The starting design was a 64-residue minibinder of three helices, directed at a YecA family protein from Aeromonadales. It had no well-defined position on that target. Every structure and binding outcome described here was computed, and none was measured.

Target sequence: MNDNARLNFDAFTTLLEQHNMVVTAAEVHGVICGLICGGMARDDARWQQHFNELLNDGFGLPAELKKAVNLLFNRVYEDLIEQSRFELLLPADEEPLDDRLDAMMEWAGAFLAGFGVVQQELNKASPELQEMIQDISSITQVSGEFEQEDEESEAAFVVLYEHLKLGATLAFEEFGKGRPTPARPTLH

Starting binder sequence: SMAEELERIRKELEEAKDLESLQELQRRAFRVFMELMNSDMNEEAKELMKILFEIYKEILEKKQ

Backbone model:
């Protein structure tokens, strides 16, 4: 289990709040995962422009936050290569279920936004991935009301969590893995 | 029917031998779970959550 992703949630949240960002750590992580899984090459700096357009109204980030976001991008890429290390950046398991579920839905929506900005040819994806993207969209539409924090509600959270994780790794395998930035653009 | 689909999923879980089969079963079972969540078939959704939890445990064991 990769505990580092969970240990970093509070620190990243604090950093975002210090800079008056209205987005959450889950949304930041979700967009980054979506960009990478949609096909952003690791060395393609255009991901930063997409990130800023999605989460900061097109404006660049303060230097401290920009550095942290760049580090997170590289960590996510490495974790997706080592799939057993990939985890969603969410509140810790001891936090209230409602908070964890809200963050997970924010992550899913942010993932779809980042994925959709980069991947314009989903109809060419495997039927399996196309269905997975629909599943992720359905997760963003769950009402998010579990009447009680009981074992069944916790089990449902785990079901949704594992499906999102599978969806991201599948998308990375189809679009993100091993795709270099073109060395020389065509002049035609 | 949904009851027939749940029984088929359960039997396939008993027969699943490898990671690929479990992952295919997981994806299909998840789709049924979302349909049940969006309907008034709450008892079937509870049963399917138990099945899904077991599928994830089997997947984890086979990834070791």
């Amino acid at each position: 289990m990769n505990d580092n992703a969970r240990l970093n949630f509070d620190a990243f949240t604090t950093l975002l709040e210090q800079h008056n960002m209205v987005v959450t750590a889950a949304e930041v992580h979700g967009v980054i995962c979506g960009l990478i899984c949609g096909g952003m090459a690791r060395d393609d700096a255009r991901w930063q422009q997409h990130f800023n357009e999605l989460l900061n109204d097109g404006f660049g980030l303060p230097a401290e936050l920009k550095k942290a976001v760049n580090l997170l991008f590289n960590r996510v890429y490495e974790d997706l290569i080592e799939q057993s290390r990939f985890e969603l950046l969410l509140p810790a398991d001891e936090e209230p279920l409602d908070d964890r579920l809200d963050a997970m839905m924010e992550w899913a929506g942010a993932f779809l936004a980042g994925f959709g900005v980069v991947q314009q040819e989903l109809n060419k994806a495997s039927p399996e991935l196309q269905e997975m993207i629909q599943d992720i969209s359905s997760i963003t539409q769950v009402s998010g009301e579990f009447e009680q924090e009981d074992e069944e509600s916790e089990a449902a959270f785990v079901v949704l969590y594992e499906h999102l994780k599978l969806g991201a790794t599948l998308a990375f395998e189809e679009f993100g893995k091993g795709r270099p930035t073109p060395a020389r653009p065509t002049l035609h | 029917s949904m009851a027939e689909e749940l029984e088929r999923i359960r039997k396939e879980l008993e027969e699943a031998k490898d990671l690929e089969s479990l992952q295919e079963l997981q994806r299909r079972a998840f789709r049924v779970f979302m349909e049940l969540m969006n309907s008034d078939m709450n008892e079937e959704a509870k049963e399917l959550m138990k099945i899904l939890f077991e599928i994830y445990k089997e997947i984890l064991e086979k990834k070791q």

Each variant was built on the best design so far, called the reference, and compared with it. Replacements always refer to the binder.

With F30Q in helix 2 and M49L in helix 3, the binder was predicted to bind worse. An aromatic ring had become a polar amide and a flexible methionine a branched leucine, but neither design docked reliably enough to show why this mattered.

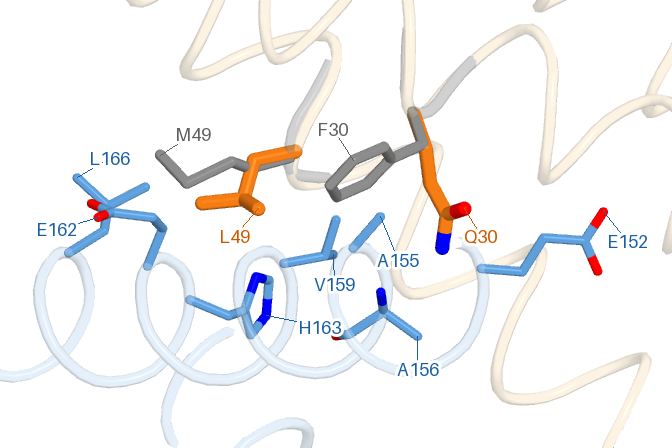
F30Q and M49L near target A155, V159 and H163, with the reference overlaid on the variant's pose, old side chains gray, new ones orange and target residues blue. Throughout, dashed lines are the polar contacts of just the one model drawn; the text goes by what most predictions agree on, which may be fewer bonds.

The predicted effect of F30N, L52Y and Y56L was unfavorable. This variant removed the helix 2 ring and moved a tyrosine about one turn along helix 3, without settling on the target.

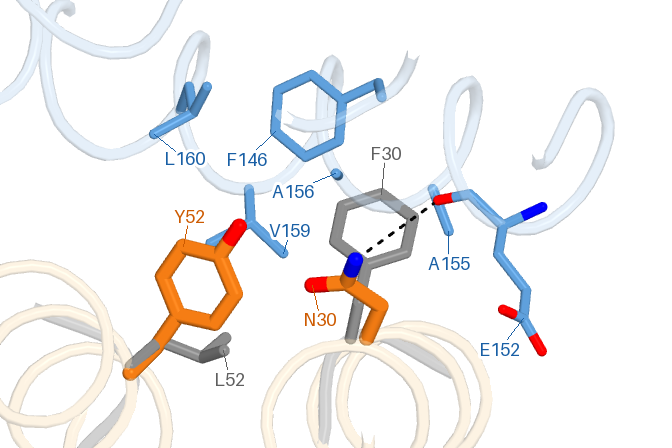
F30N and L52Y near target F146, V159 and L160, with the reference overlaid.

Following R31N and F33M, the modelled complex was less stable. Helix 2 had lost a positive charge and a ring together, and the uncertain placement left their roles unresolved.

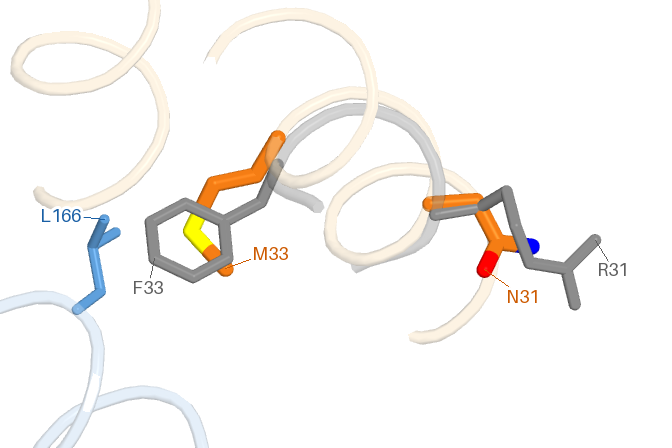
R31N and F33M with target L166, the reference overlaid.

As for F30L with K46A, predicted binding was weaker. Position 30 stayed hydrophobic and helix 3 shed a lysine, but no dependable interface formed.

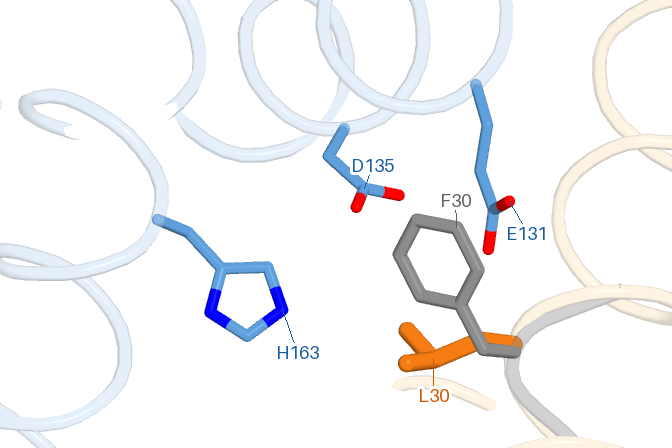
F30L near target E131, D135 and H163, with the reference overlaid.

Pairing F30Q with K46N had an adverse computed effect and left the pose unsettled. Every variant lacking F30 had now fared worse, which hinted that the ring was useful, although it was never replaced alone.

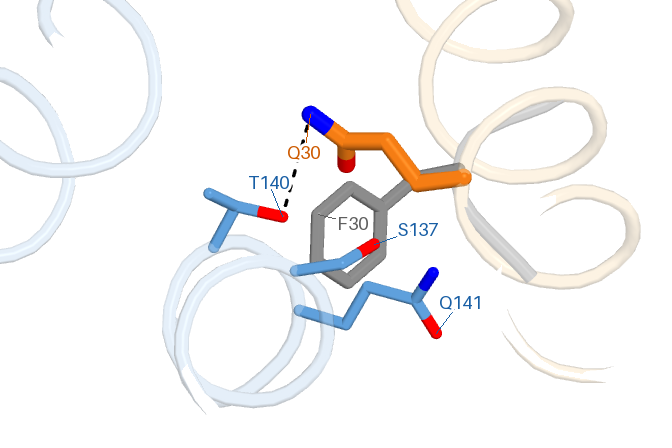
F30Q near target S137, T140 and Q141, with the reference overlaid.

After R27M alone, the complex was predicted to be less stable. The helix 2 side chain stayed long but lost its charge, a plausible handicap against an acidic target, though there were no reliable contacts to confirm this.

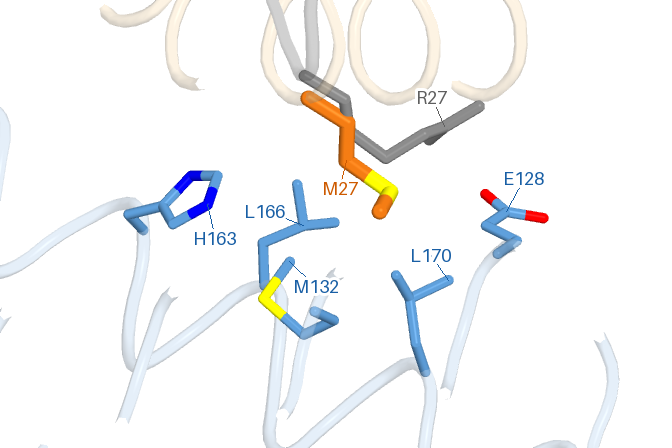
R27M near target E128, M132 and H163.

With K46M and L52I, the binder was expected to bind worse. Helix 3 became more hydrophobic and gained a beta-branched residue, which helices tend to disfavor, and still found no definite site.

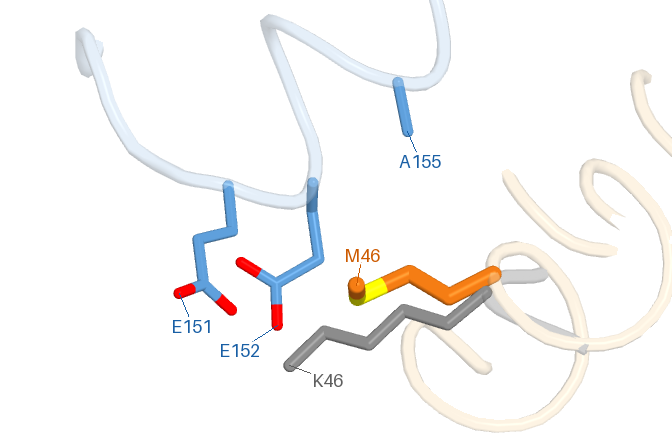
K46M near target E151, E152 and A155, with the reference overlaid.

R27M combined with K46Y was unfavorable for predicted binding. Trading positive charges for methionine and an aromatic ring did not anchor the binder.

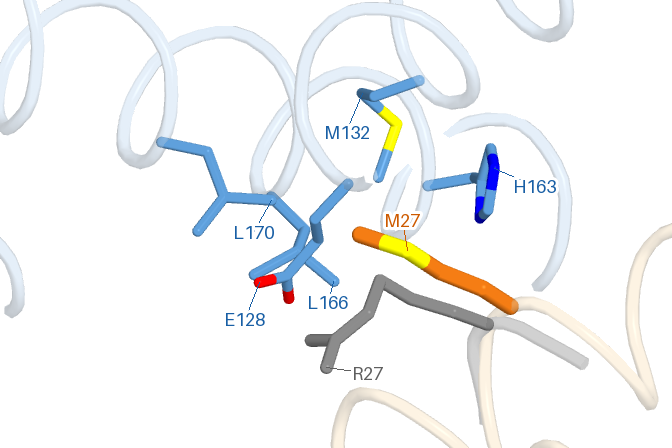
R27M beside target E128, M132 and L166.

Following R31H, the modelled complex was about as stable as before. A shorter, mostly neutral imidazole had replaced the arginine, but with docking still uncertain this said little about the position's needs. The replacement was not kept.

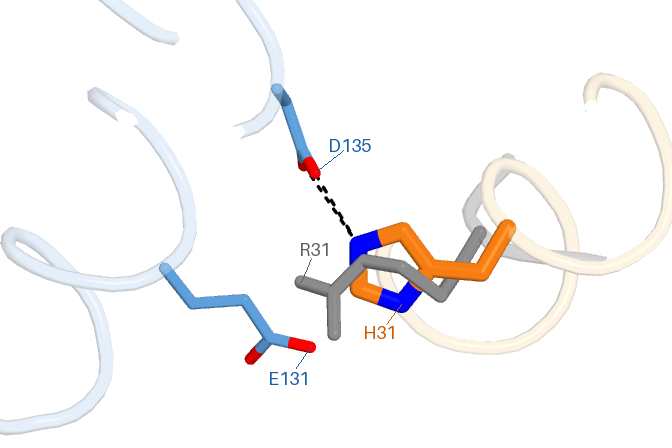
R31H near target E131 and D135.

As for R27K with R31H, the binder ended up with poorer predicted binding and no settled pose. Since R31H alone was neutral, the lysine was the likelier cause, suggesting that a positive charge did not fully substitute for arginine at position 27.

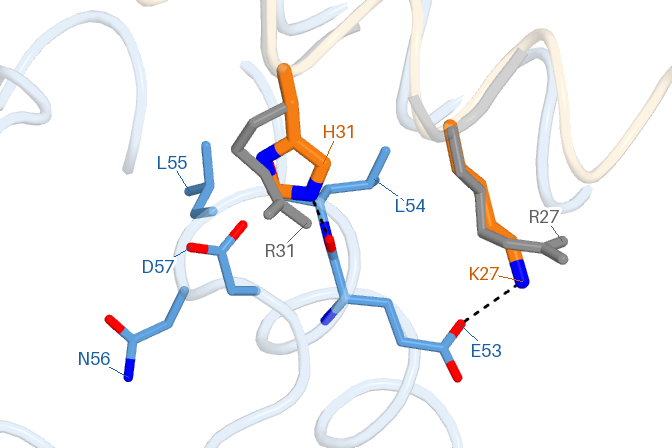
R27K and R31H near target E53 through D57, with the reference overlaid.

The computed effect of Q26Y, K46Y and M49Y was unfavorable. Added aromatic surface on helices 2 and 3 produced no defined interface, and the starting design remained the reference.

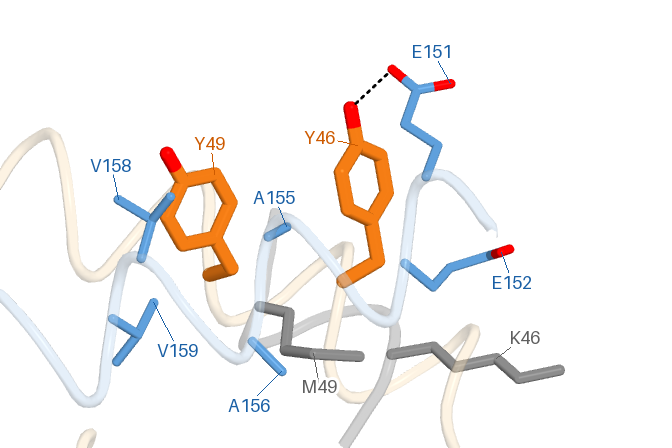
M49Y and K46Y near target E152, A155 and V159.

After F53L, the complex was predicted to be far more stable, and this variant became the reference. The binder now took a definite position, with L53 in helix 3 resting against target V158 and V159. Nearby, binder M49 lay against target E152, A155, A156 and V159, and binder L52 also met V159. Leucine is smaller and more adaptable than phenylalanine, so it may have let helix 3 approach a hydrophobic patch that the rigid ring fitted poorly.

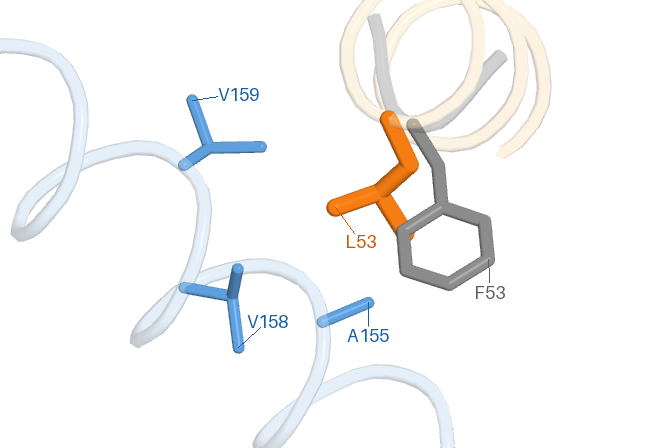
F53L beside target A155, V158 and V159.

With M37W, L52I and L53I, predicted binding weakened. In helix 2, M37 had touched target F146, and the larger tryptophan reached V142 and A156 as well. I52 kept the contact with target V159, but I53 lost its hold on both valines, and the salt bridge from binder R27 to target E128 disappeared. Isoleucine branches closer to the backbone than leucine and perhaps fitted position 53 less well, though any of the replacements could have contributed.

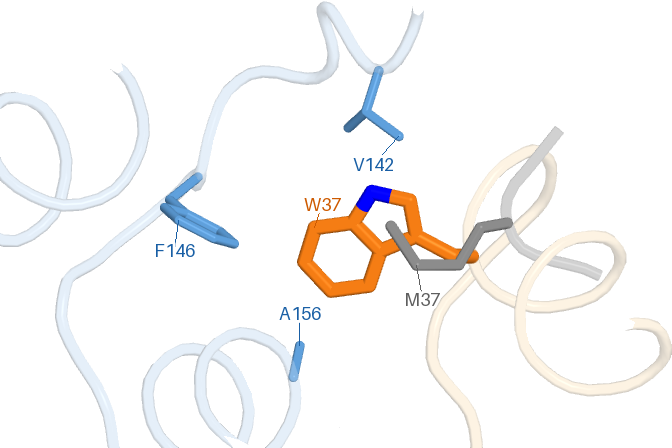
M37W against target V142, F146 and A156.

M37E with M49K was strongly unfavorable in the prediction. The methionines had covered target F146 and the patch around A156 and V159, and with charged residues in their places the binder no longer docked reliably. Burying a charge against nonpolar side chains costs it its water with little in return, which probably explained the loss.

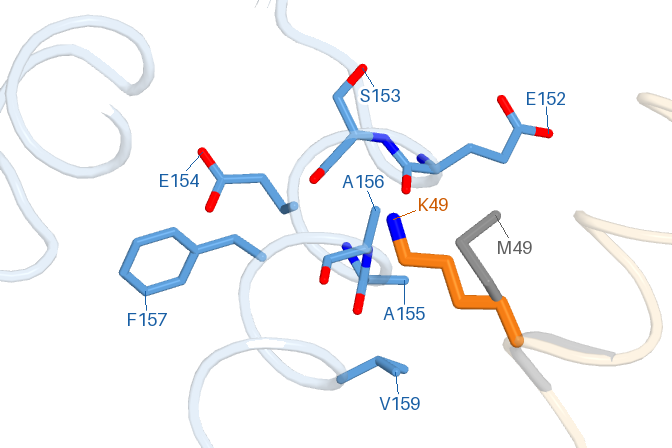
M49K near target E152, A156 and V159, with the variant overlaid on the reference's pose.

Following L13N and A45G, the modelled complex was much more stable, and both were carried forward. Neither position 13 in helix 1 nor position 45 in helix 3 made lasting contact with the target, before or after. Elsewhere, binder F33 and M37 gained contact with target L160. The benefit therefore seemed indirect, perhaps an adjustment within the helical bundle, and could not be assigned to either replacement.

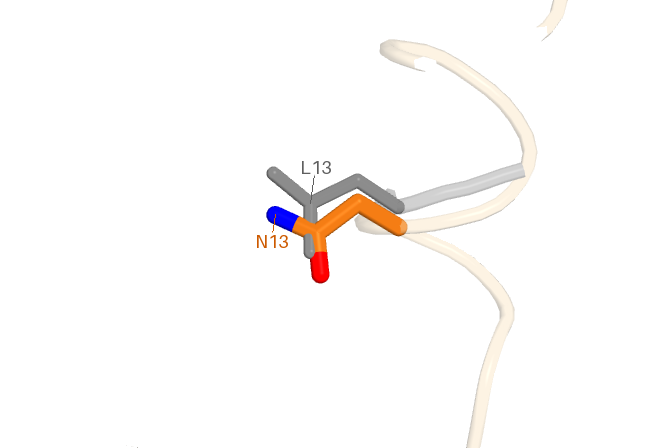
L13N, with no target residue close enough to be drawn.

As for R27M with M37L, the binder was predicted to bind better, giving a new reference. Where R27 had leaned on target E128, M27 also reached M132 and H163. Meanwhile L37 gave up the contacts that M37 had made with target V142, F146 and L160, so these were apparently dispensable. Because R27M alone had hurt the starting design, the gain could not be read as a general preference for methionine.

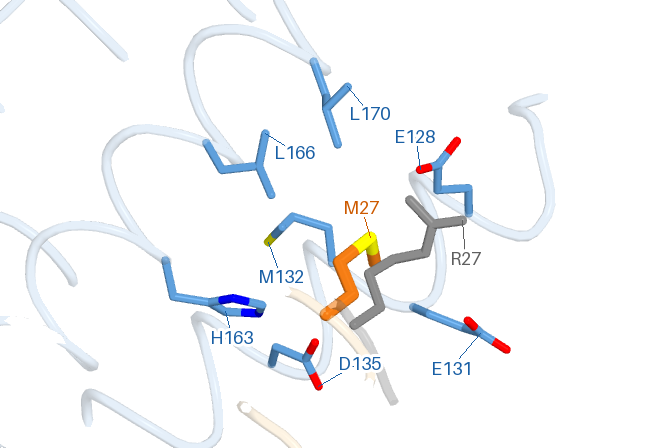
R27M among target E128, M132 and H163.

The predicted effect of M27R, E35A and E47K was favorable, and all were kept. The restored arginine touched target E128, M132 and H163 just as methionine had, showing that this wider contact did not require methionine. Position 35 in helix 2 and position 47 in helix 3 stayed clear of the target. Each replacement made the binder more positive, which may have suited the acidic surface opposite, though the contacts themselves did not explain the gain.

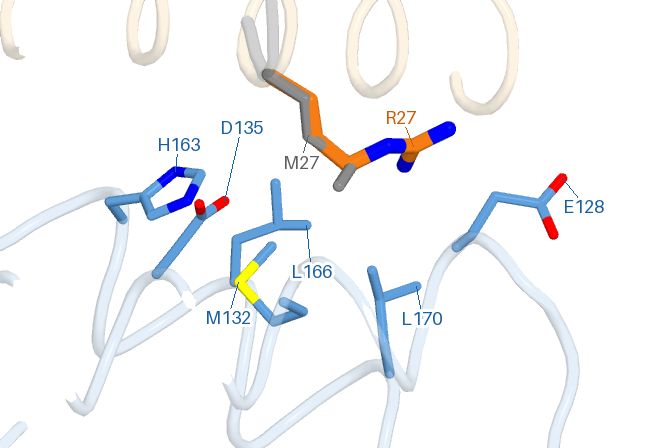
M27R among target E128, M132 and H163.

After K50F and L60R, both in helix 3, the complex was predicted to be far less stable. K50 had formed a salt bridge with target E152, whereas F50 could only lie against E151 and A155. L60 had rested on target E162, and R60 formed a salt bridge with it but came close to the like charge of target K165.

The binder also shifted. Its Q26 exchanged a hydrogen bond to the backbone of target E162 for one to H163, while its Q23 and R27 lost target L166 and M132, respectively. New contacts from binder F30 to target L160 and from binder L37 to target V142 did not compensate. The lost charge pair and the new repulsion were both plausible causes.

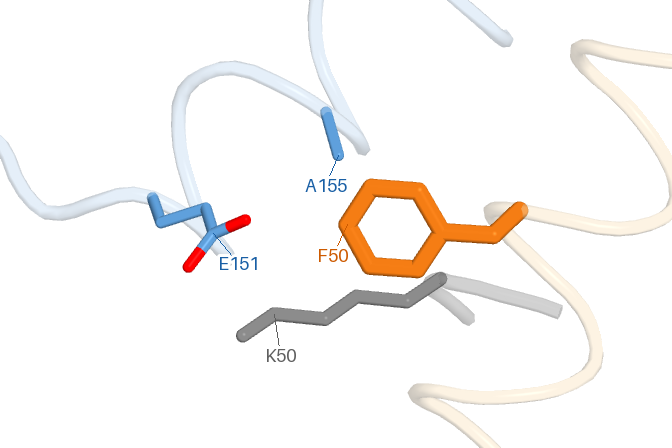
K50F near target E151 and A155, with the reference overlaid.

The best design was thus the one obtained with M27R, E35A and E47K. It differed from the start by L13N, E35A, M37L, A45G, E47K and F53L, had a well-defined modelled interface, and was predicted to bind far better.

Final binder sequence: SMAEELERIRKENEEAKDLESLQELQRRAFRVFMALLNSDMNEEGKKLMKILLEIYKEILEKKQ

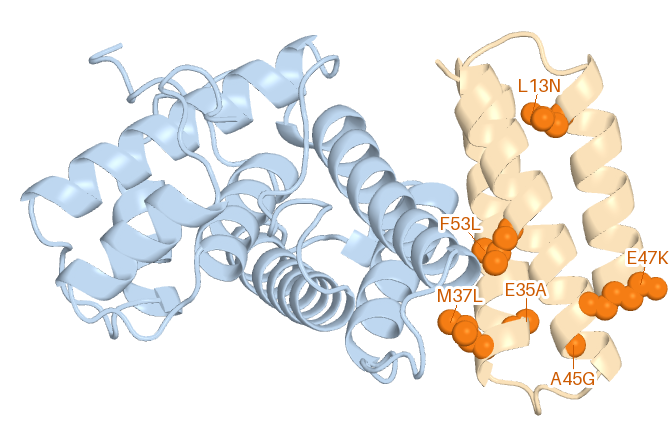
The final complex, with the target pale blue, the binder pale orange and side chains that differ from the start as orange spheres.

Overall, the predictions favored binder helices 2 and 3 laid across a helical target surface with a hydrophobic center and an acidic rim. The center took large nonpolar side chains: binder F30 on target D135, I139 and H163, binder F33 on target A156, V159 and L160, and binder Y56 on target V159 and E162. The clearest preference was for leucine over phenylalanine at position 53, which finally lay against target E152 and A155.

The rim suited long, positive side chains, with binder R31 and K50 forming salt bridges to target E131 and E152, and binder R27 lying along target E128, M132 and H163. Binder Q23 and Q26 met target L166, and Q26 also hydrogen-bonded to the backbone of target E162. Binder M34 on target S138 and binder L60 on target E162 completed the interface. Several of these positions were never varied alone, or at all, so their residues were compatible with the site without being shown to be optimal.

The predictions disfavored variants that placed charges at positions 37 and 49, combined tryptophan at 37 with isoleucines at 52 and 53, or gave up K50 while bringing an arginine near target K165. Extra contacts alone did not ensure better predicted binding, and positions away from the interface also deserved attention.